The binder covers a broad surface of the RES domain-containing protein from Chitinimonas, centred on a glycine-containing loop and the helices around it. Exposed tyrosine, isoleucine and proline side chains lie here among charged groups and accessible backbone, and the binder meets them with three helices and a long loop. All structures, and every gain, loss or lack of change described here, are estimated by computation rather than measured.

Target sequence: MQAWRICDARYANDLSGSGAAIYGGRWNPIGTPAVYAALNPATAALETFAHLGNHDKQLRVLVTLALPDNPRLYTETSAADLPAGWDSLPAGPASMGHGDRFLQSGMHLGLVLPSILVPEARNIVLNPRHPAFAQITFVQTRPFTFDARLYGKSRAG

Starting binder: QRERRRELRRKLEKIEDLLEEFLKEFEENGDDDDEALEEFLRKQAAIMSGGDDDPPPYSPPDFGFDFFAAGLENPRETLEYMRESFEYRLERLL

The predicted pose of the binder on its target:
């Protein structure tokens, strides 16, 4: 199966999970490596656009990953089964604890989760310390830019 | 094992002090100072990397910072999110 990341071109090949370990994320506490991806490329784009802030000038790539097909490598938690507050803004202990339990258990390669932006969409958190992580391969890396119509209407009038 | 836990605790305590300094700066100067946020993140990365190695640059993997989703455009909210992560990790270290 495939997963997508949009990232700075300088880190296109970096699947160490060090960025998540340094800064923390919704599903991982600081100090714990994790690799975040979307199970749909449009979701990856939406997630990235929501995060732009003032960092729009980055040269970005769209990375397509091939994940091993064995379904026993994955676990999924639906929105109905997630702890209350998993979708808080900013992220809090409910989602961080859920992801940390997955990462520390080492039982699965990936945890499939709803997107906070579009809960019907699925993201995946990959555990870089799981033995099956070595089976992940790069399918494609290509330059990625947002369509100009996505930016504000100050130019369009 | 035990030494790694002590080292992580020291790093998180340093980052917590740094975070409080920058949150105070935003309270005094307003909460849309992207340069201040970038400076905090660079210092955090240096602490987390041990200061002995080249830390990864500020530009972390863009996908994976779900805390920027939907309206987290101001630097102060970003720092508040990071404080939650620090507190969570510190509690787990005991």
């Amino acid at each position: 199966m495939q997963a997508w990341r949009i990232c700075d071109a300088r880190y296109a090949n970096d699947l160490s999970g060090s960025g998540a370990a340094i800064y923390g994320g919704r599903w991982n506490p600081i100090g714990t490596p994790a690799v975040y991806a979307a199970l749909n490329p449009a979701t990856a784009a939406l997630e990235t656009f929501a995060h732009l802030g003032n960092h729009d000038k980055q040269l970005r790539v769209l990375v397509t990953l091939a994940l091993p097909d064995n379904p026993r490598l994955y676990t999924e938690t639906s929105a109905a089964d997630l702890p209350a507050g998993w979708d808080s803004l900013p992220a809090g202990p409910a989602s961080m604890g859920h992801g940390d339990r997955f990462l520390q258990s080492g039982m699965h390669l990936g945890l499939v989760l709803p997107s906070i932006l579009v809960p019907e969409a699925r993201n995946i958190v990959l555990n870089p310390r799981h033995p099956a992580f070595a089976q992940i391969t790069f399918v494609q890396t290509r330059p990625f830019t947002f369509d100009a119509r996505l930016y504000g209407k100050s130019r369009a009038g | 094992q035990r030494e790694r836990r002590r080292e992580l605790r020291r790093k998180l305590e340093k980052i917590e002090d740094l975070l409080e300094e920058f949150l105070k700066e935003f309270e005094e100067n307003g909460d849309d100072d992207d340069e201040a946020l970038e400076e905090f993140l660079r210092k955090q990365a240096a602490i987390m990397s041990g200061g002995d190695d080249d830390p990864p640059p500020y530009s972390p993997p863009d996908f994976g910072f779900d805390f920027f989703a939907a309206g987290l455009e101001n630097p102060r909210e970003t720092l508040e999110y990071m404080r939650e992560s620090f507190e969570y990790r510190l509690e787990r270290l005991l």

Target residues are labelled as such; all others belong to the binder.

## Variant 1: I15L, F63Y, F67G

In the starting design, I15 in helix 1 and F63 in the long loop have no steady target contact, while F67 grazes target G24 and H51. Together the edits give a predicted gain, and the variant becomes the running best. Y63 now rests on target Y23, and the unedited F65 reaches target N123. Glycine may free the loop to settle, but no edit is tested alone.

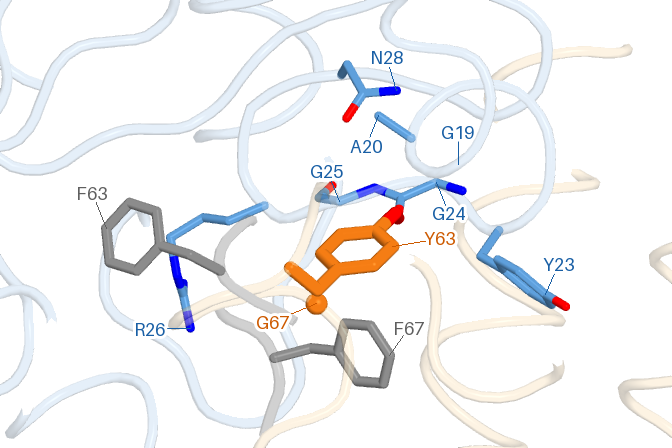
F63Y and F67G near target Y23, G24 and R26, with old side chains gray, new ones orange and target residues blue. Dashes in these pictures mark polar contacts in a single prediction; the text follows the consensus of the predictions, so the two can differ.

## Variant 2: P61A, D66N, E77Y

In the loop, P61 brushes target R5 and I6, while D66 forms a salt bridge with target R26; E77 in helix 3 lies against target P90. Predicted affinity is essentially unchanged, and the running best stays. N66 holds target R26 through a backbone hydrogen bond, and Y77 adds contact with target L89. These contacts may offset the lost charge pair.

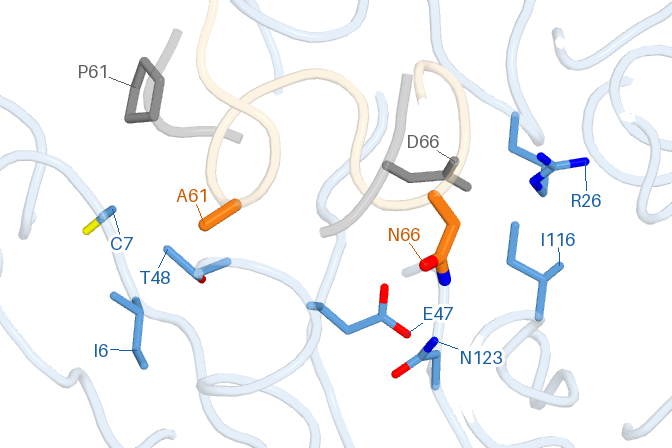
D66N and P61A beside target I6, C7, R26 and T48.

## Variant 3: R89W

R89 in helix 3 lies against target P29 and I30, hydrogen bonding to target T32 and the backbone of target I30. Tryptophan is predicted to weaken binding and is not kept. Its ring contacts target I30 and G31 but makes neither bond, suggesting that bulk cannot replace well-placed polar groups here.

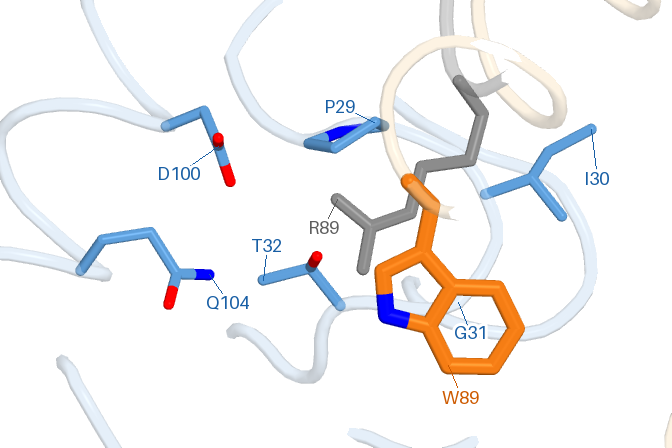
R89W among target P29, I30, G31 and T32.

## Variant 4: L12M, D66Y, A69Y

L12 in helix 1 touches target I30, D66 pairs with target R26, and A69 in the loop meets target H51. The variant comes out level in the prediction and is set aside. The pose shifts, with both new tyrosines against target H51, while Y63 loses target Y23 and F65 loses target A37 and E47. The loop appears to trade one set of contacts for a comparable one.

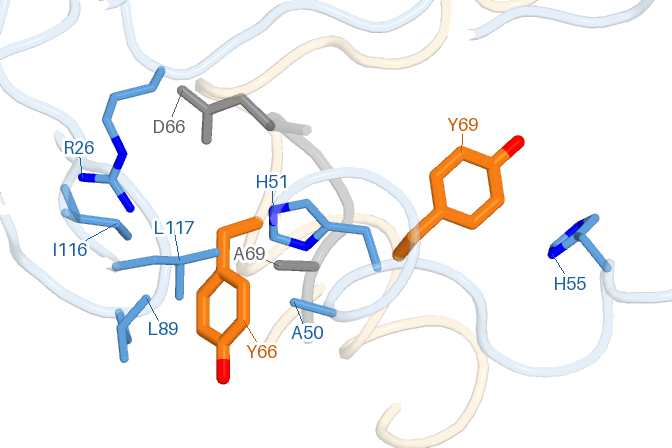
D66Y and A69Y near target R26, H51 and H55.

## Variant 5: R89Q

This edit again replaces the arginine that bonds to target T32 and the target I30 backbone. Predicted affinity increases, and Q89 joins the running best. Glutamine keeps both hydrogen bonds and the contact with target P29, while R92 gains contact with target Q104. Set beside tryptophan, this suggests that the site favors the bonds, and that a smaller, neutral side chain supplies them more comfortably than arginine.

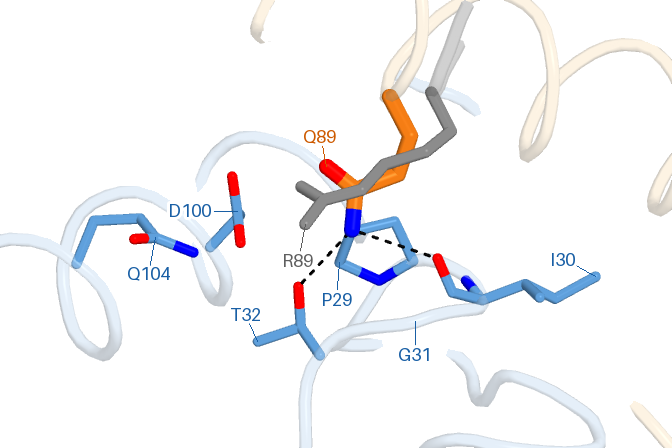
R89Q with target P29, I30, T32 and Q104.

## Variant 6: Q44W, Y63H, E77P

Q44 in helix 2 bonds to the backbone of target I22, and E77 touches target P90. Y63 now occupies a patch that includes target A37, A38, A44, E47 and N123. The result is a predicted loss, so the edits are dropped. W44 preserves the bond and P77 the contact, but H63 has no steady partner. Vacating the patch may be responsible, as may placing proline in a helix.

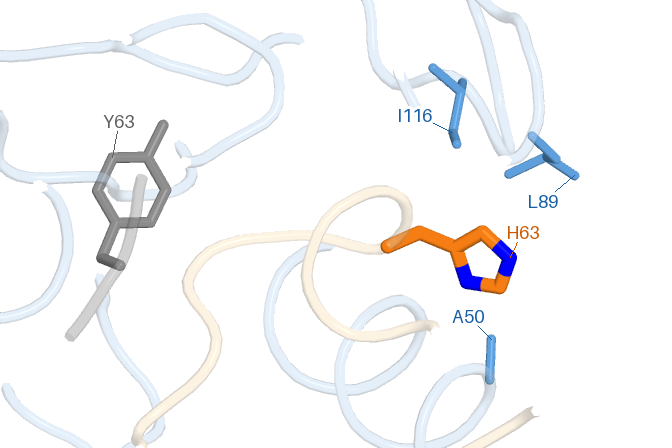
Y63H near target A50, L89 and I116, with the old binder laid onto the new pose.

## Variant 7: Q44E, P57I, E73Q

Q44 bonds to the target I22 backbone; in the loop, P57 sits against target Y11 and E73 has no steady contact. Predicted affinity decreases sharply, and the variant is discarded. The binder cannot be placed reliably, so no contacts explain the loss. One possibility is that glutamate, unlike glutamine, cannot donate a hydrogen bond to a backbone carbonyl.

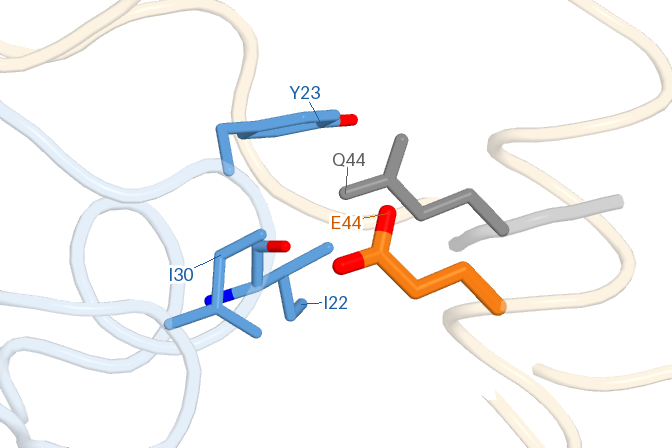
Q44E with target I22, Y23 and I30.

## Variant 8: P61L, F65Q, E80S

P61 contacts target T48, F65 lies on target A20 and G24, and E80 in helix 3 has no steady partner. The prediction shows no clear change, leaving the running best in place. L61 only grazes target L52, whereas Q65 bonds to the backbone of target W4 and meets target A44 and E47. A polar residue thus seems tolerable at 65 when it finds a hydrogen bond.

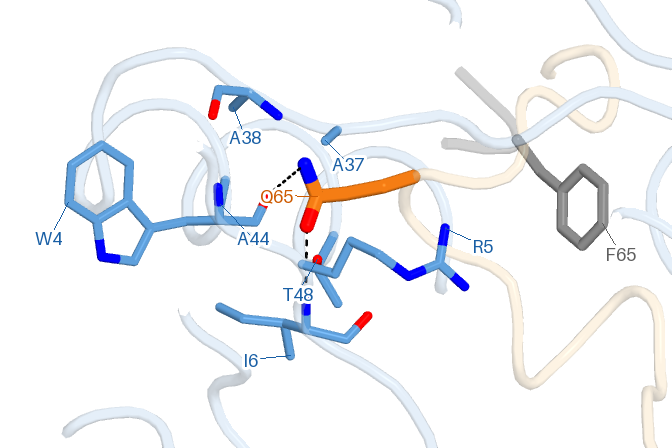
F65Q near target W4, A37 and A44, with the old binder overlaid on the new pose.

## Variant 9: Y58F, D62K, D66E

Along the loop, Y58 engages target Y23, D62 skims target R5, C7 and D8, and D66 contacts target R26 and I116, close to the like charge of target E47. Predicted binding holds steady, and the edits are not retained. F58 moves to target H55, K62 to target R5 and Y11, and E66 to target Y36. The loop is probably flexible enough to find substitute partners.

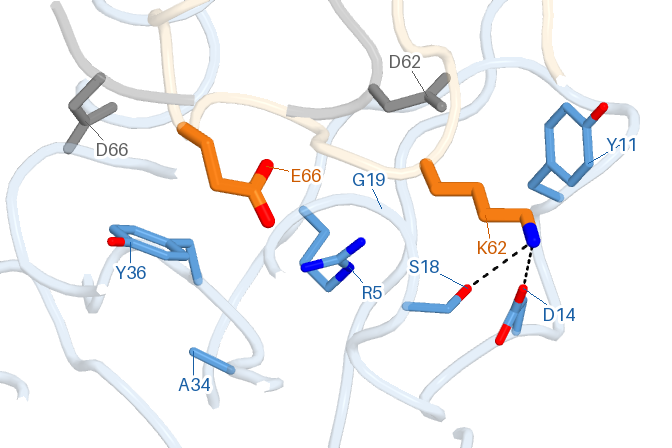
D66E and D62K near target R5, Y11 and Y36, with the old binder laid onto the new pose.

## Variant 10: G71M

G71, in the loop, has no steady contact with the target. Methionine is predicted to diminish binding, so glycine stays. M71 finds no partner either, and contacts elsewhere are both gained and lost, leaving the cause unclear. Glycine may permit a backbone shape that methionine disfavors.

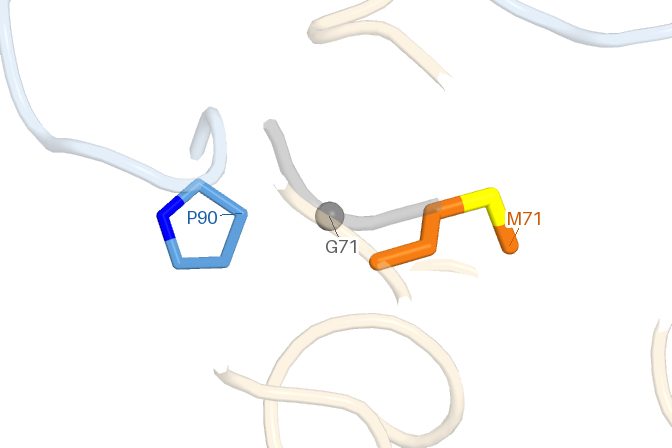
G71M and target P90.

## Variant 11: S59V, D66W, A69T

S59 in the loop hydrogen bonds to target Q58, D66 lies against target R26 and I116, and A69 meets target H51. There is neither a predicted gain nor a loss, and the running best stands. W66 and T69 make only glancing contact, while V59 rests on target Y23 and bonds to it through the binder backbone, which may compensate.

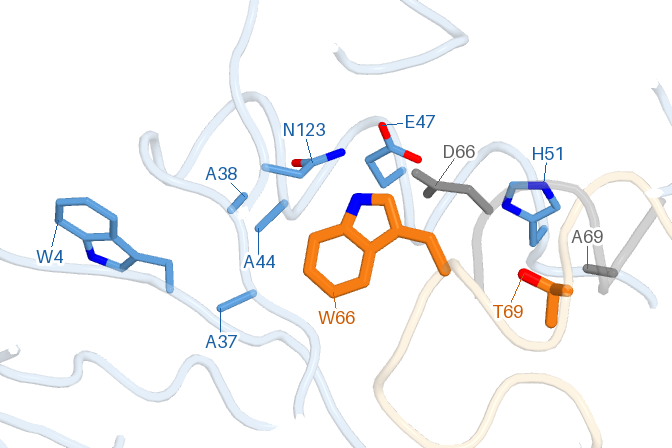
D66W and A69T near target E47, H51 and N123.

## Variant 12: P56Y, Y58F, E80V

P56 covers target Y11 and I22, both P56 and Y58 bond through their backbones to target Y23, and E80 lacks a steady contact. Predicted affinity stays about the same, so nothing is carried forward. Y56 adds target G19, and V80 reaches target P90. Both backbone bonds survive, which may explain the tolerance for different side chains.

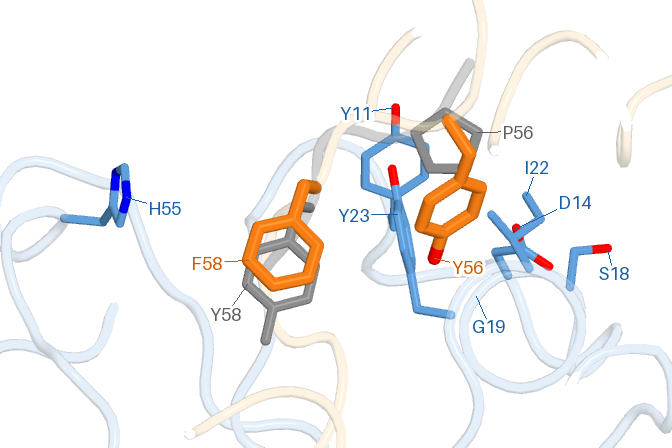
P56Y and Y58F beside target Y11, G19, I22 and Y23.

## Variant 13: L41I, A70G, Y88E

L41 in helix 2 and A70 in the loop lightly touch target Y23 and H51, respectively. Y88 in helix 3 nests against target P29, M96, G97 and D100, hydrogen bonding to the last. This variant comes out far behind in the prediction and is dropped. The pose shifts, and neither E88 nor I41 holds a steady contact. Y88E is the likeliest cause, although it is not isolated: it removes the ring and brings a negative charge toward target D100.

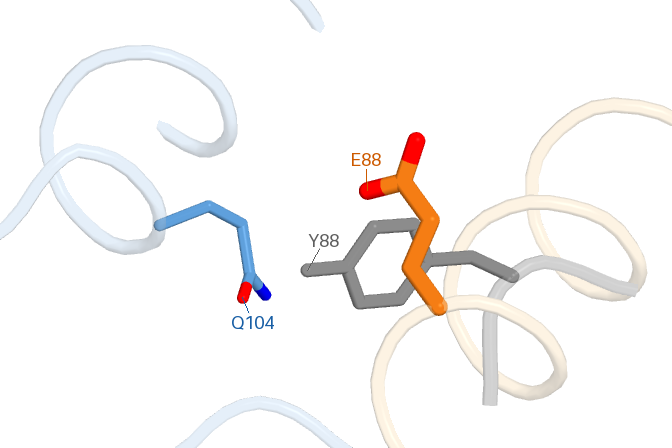
Y88E and target Q104, with the old binder superimposed on the new pose.

## Variant 14: A45F, F65I, T78Q

A45 in helix 2 touches target Y23, F65 lies on target A20 and G24, and T78 in helix 3 has no steady partner. The combination is predicted to strengthen binding and becomes the running best. In a shifted pose, I65 fills the patch formed by target A37, A38, A44, E47 and N123. F45 covers target I22 as P56 leaves it, and Q78 remains unengaged. Either new hydrophobic contact could account for the gain.

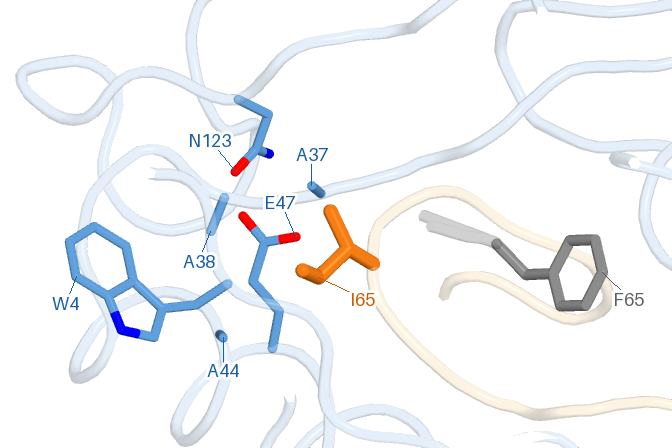
F65I among target A37, A38, A44, E47 and N123, with the old binder laid onto the new pose.

## Variant 15: M48F, I65N, E84R

M48 in helix 2 spans target I22 and I30, I65 occupies the alanine-rich patch, and E84 in helix 3 grazes target P93 and M96. A large predicted loss follows, and the edits are not kept. The pose shifts: F48 has no steady contact, N65 leaves the patch, and R84 only skims the surface. Losing two hydrophobic anchors is a plausible cause, though their shares cannot be separated.

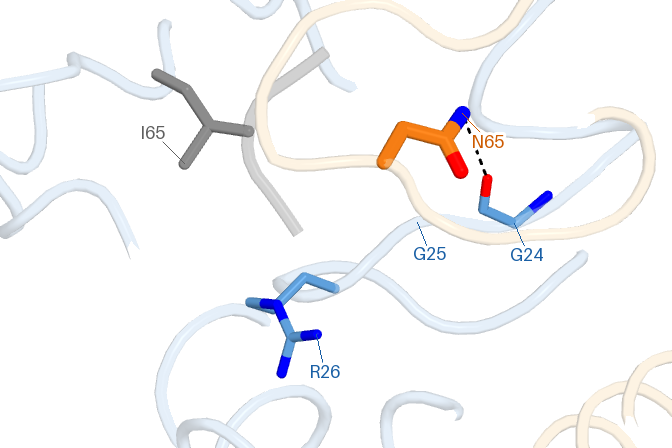
I65N near target G24, G25 and R26, with the old binder overlaid on the new pose.

## What the predictions favor

The best design overall is variant 14, which carries I15L, A45F, F63Y, F65I, F67G, T78Q and R89Q. It comes out far ahead of the start in the prediction, with a confidently modelled interface.

Final binder: QRERRRELRRKLEKLEDLLEEFLKEFEENGDDDDEALEEFLRKQFAIMSGGDDDPPPYSPPDYGIDGFAAGLENPREQLEYMRESFEYQLERLL

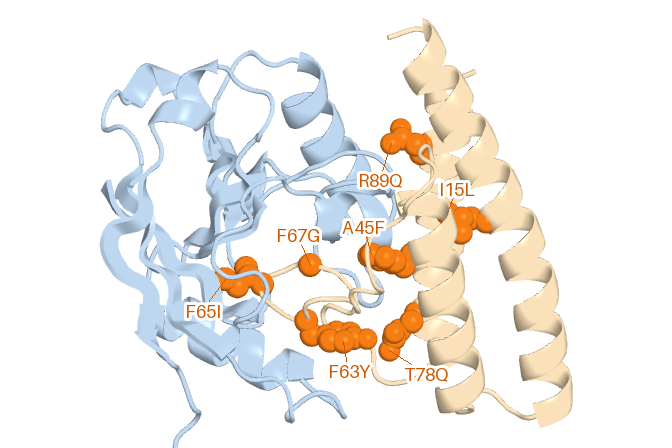
The final complex, with the target pale blue, the binder pale orange and side chains that differ from the start as orange spheres.

On helix 3, the predictions favor glutamine at 89, hydrogen bonding to target T32 and the target I30 backbone; this preference rests on single edits and is the clearest. They also appear to favor tyrosine at 88, with its ring against target P29 and M96 and a bond to target D100. On helix 2, the favored arrangement has a hydrogen bond donor at 44 and hydrophobic F45 and M48 over target I22, with M48, M82 and F86 covering target I30.

In the loop, the best design places isoleucine at 65 in the target's alanine-rich patch and keeps glycine at 71. Positions 56, 58, 66 and 69 tolerate substitution in combined edits, although these precede the final pose, in which D66 bonds to target R26, W27 and N123. The predictions argue directly against tryptophan at 89 and methionine at 71. Less certainly, because the edits come in groups, they disfavor acidic residues at 44 or 88, proline within helix 3, and changes that leave the alanine-rich patch empty.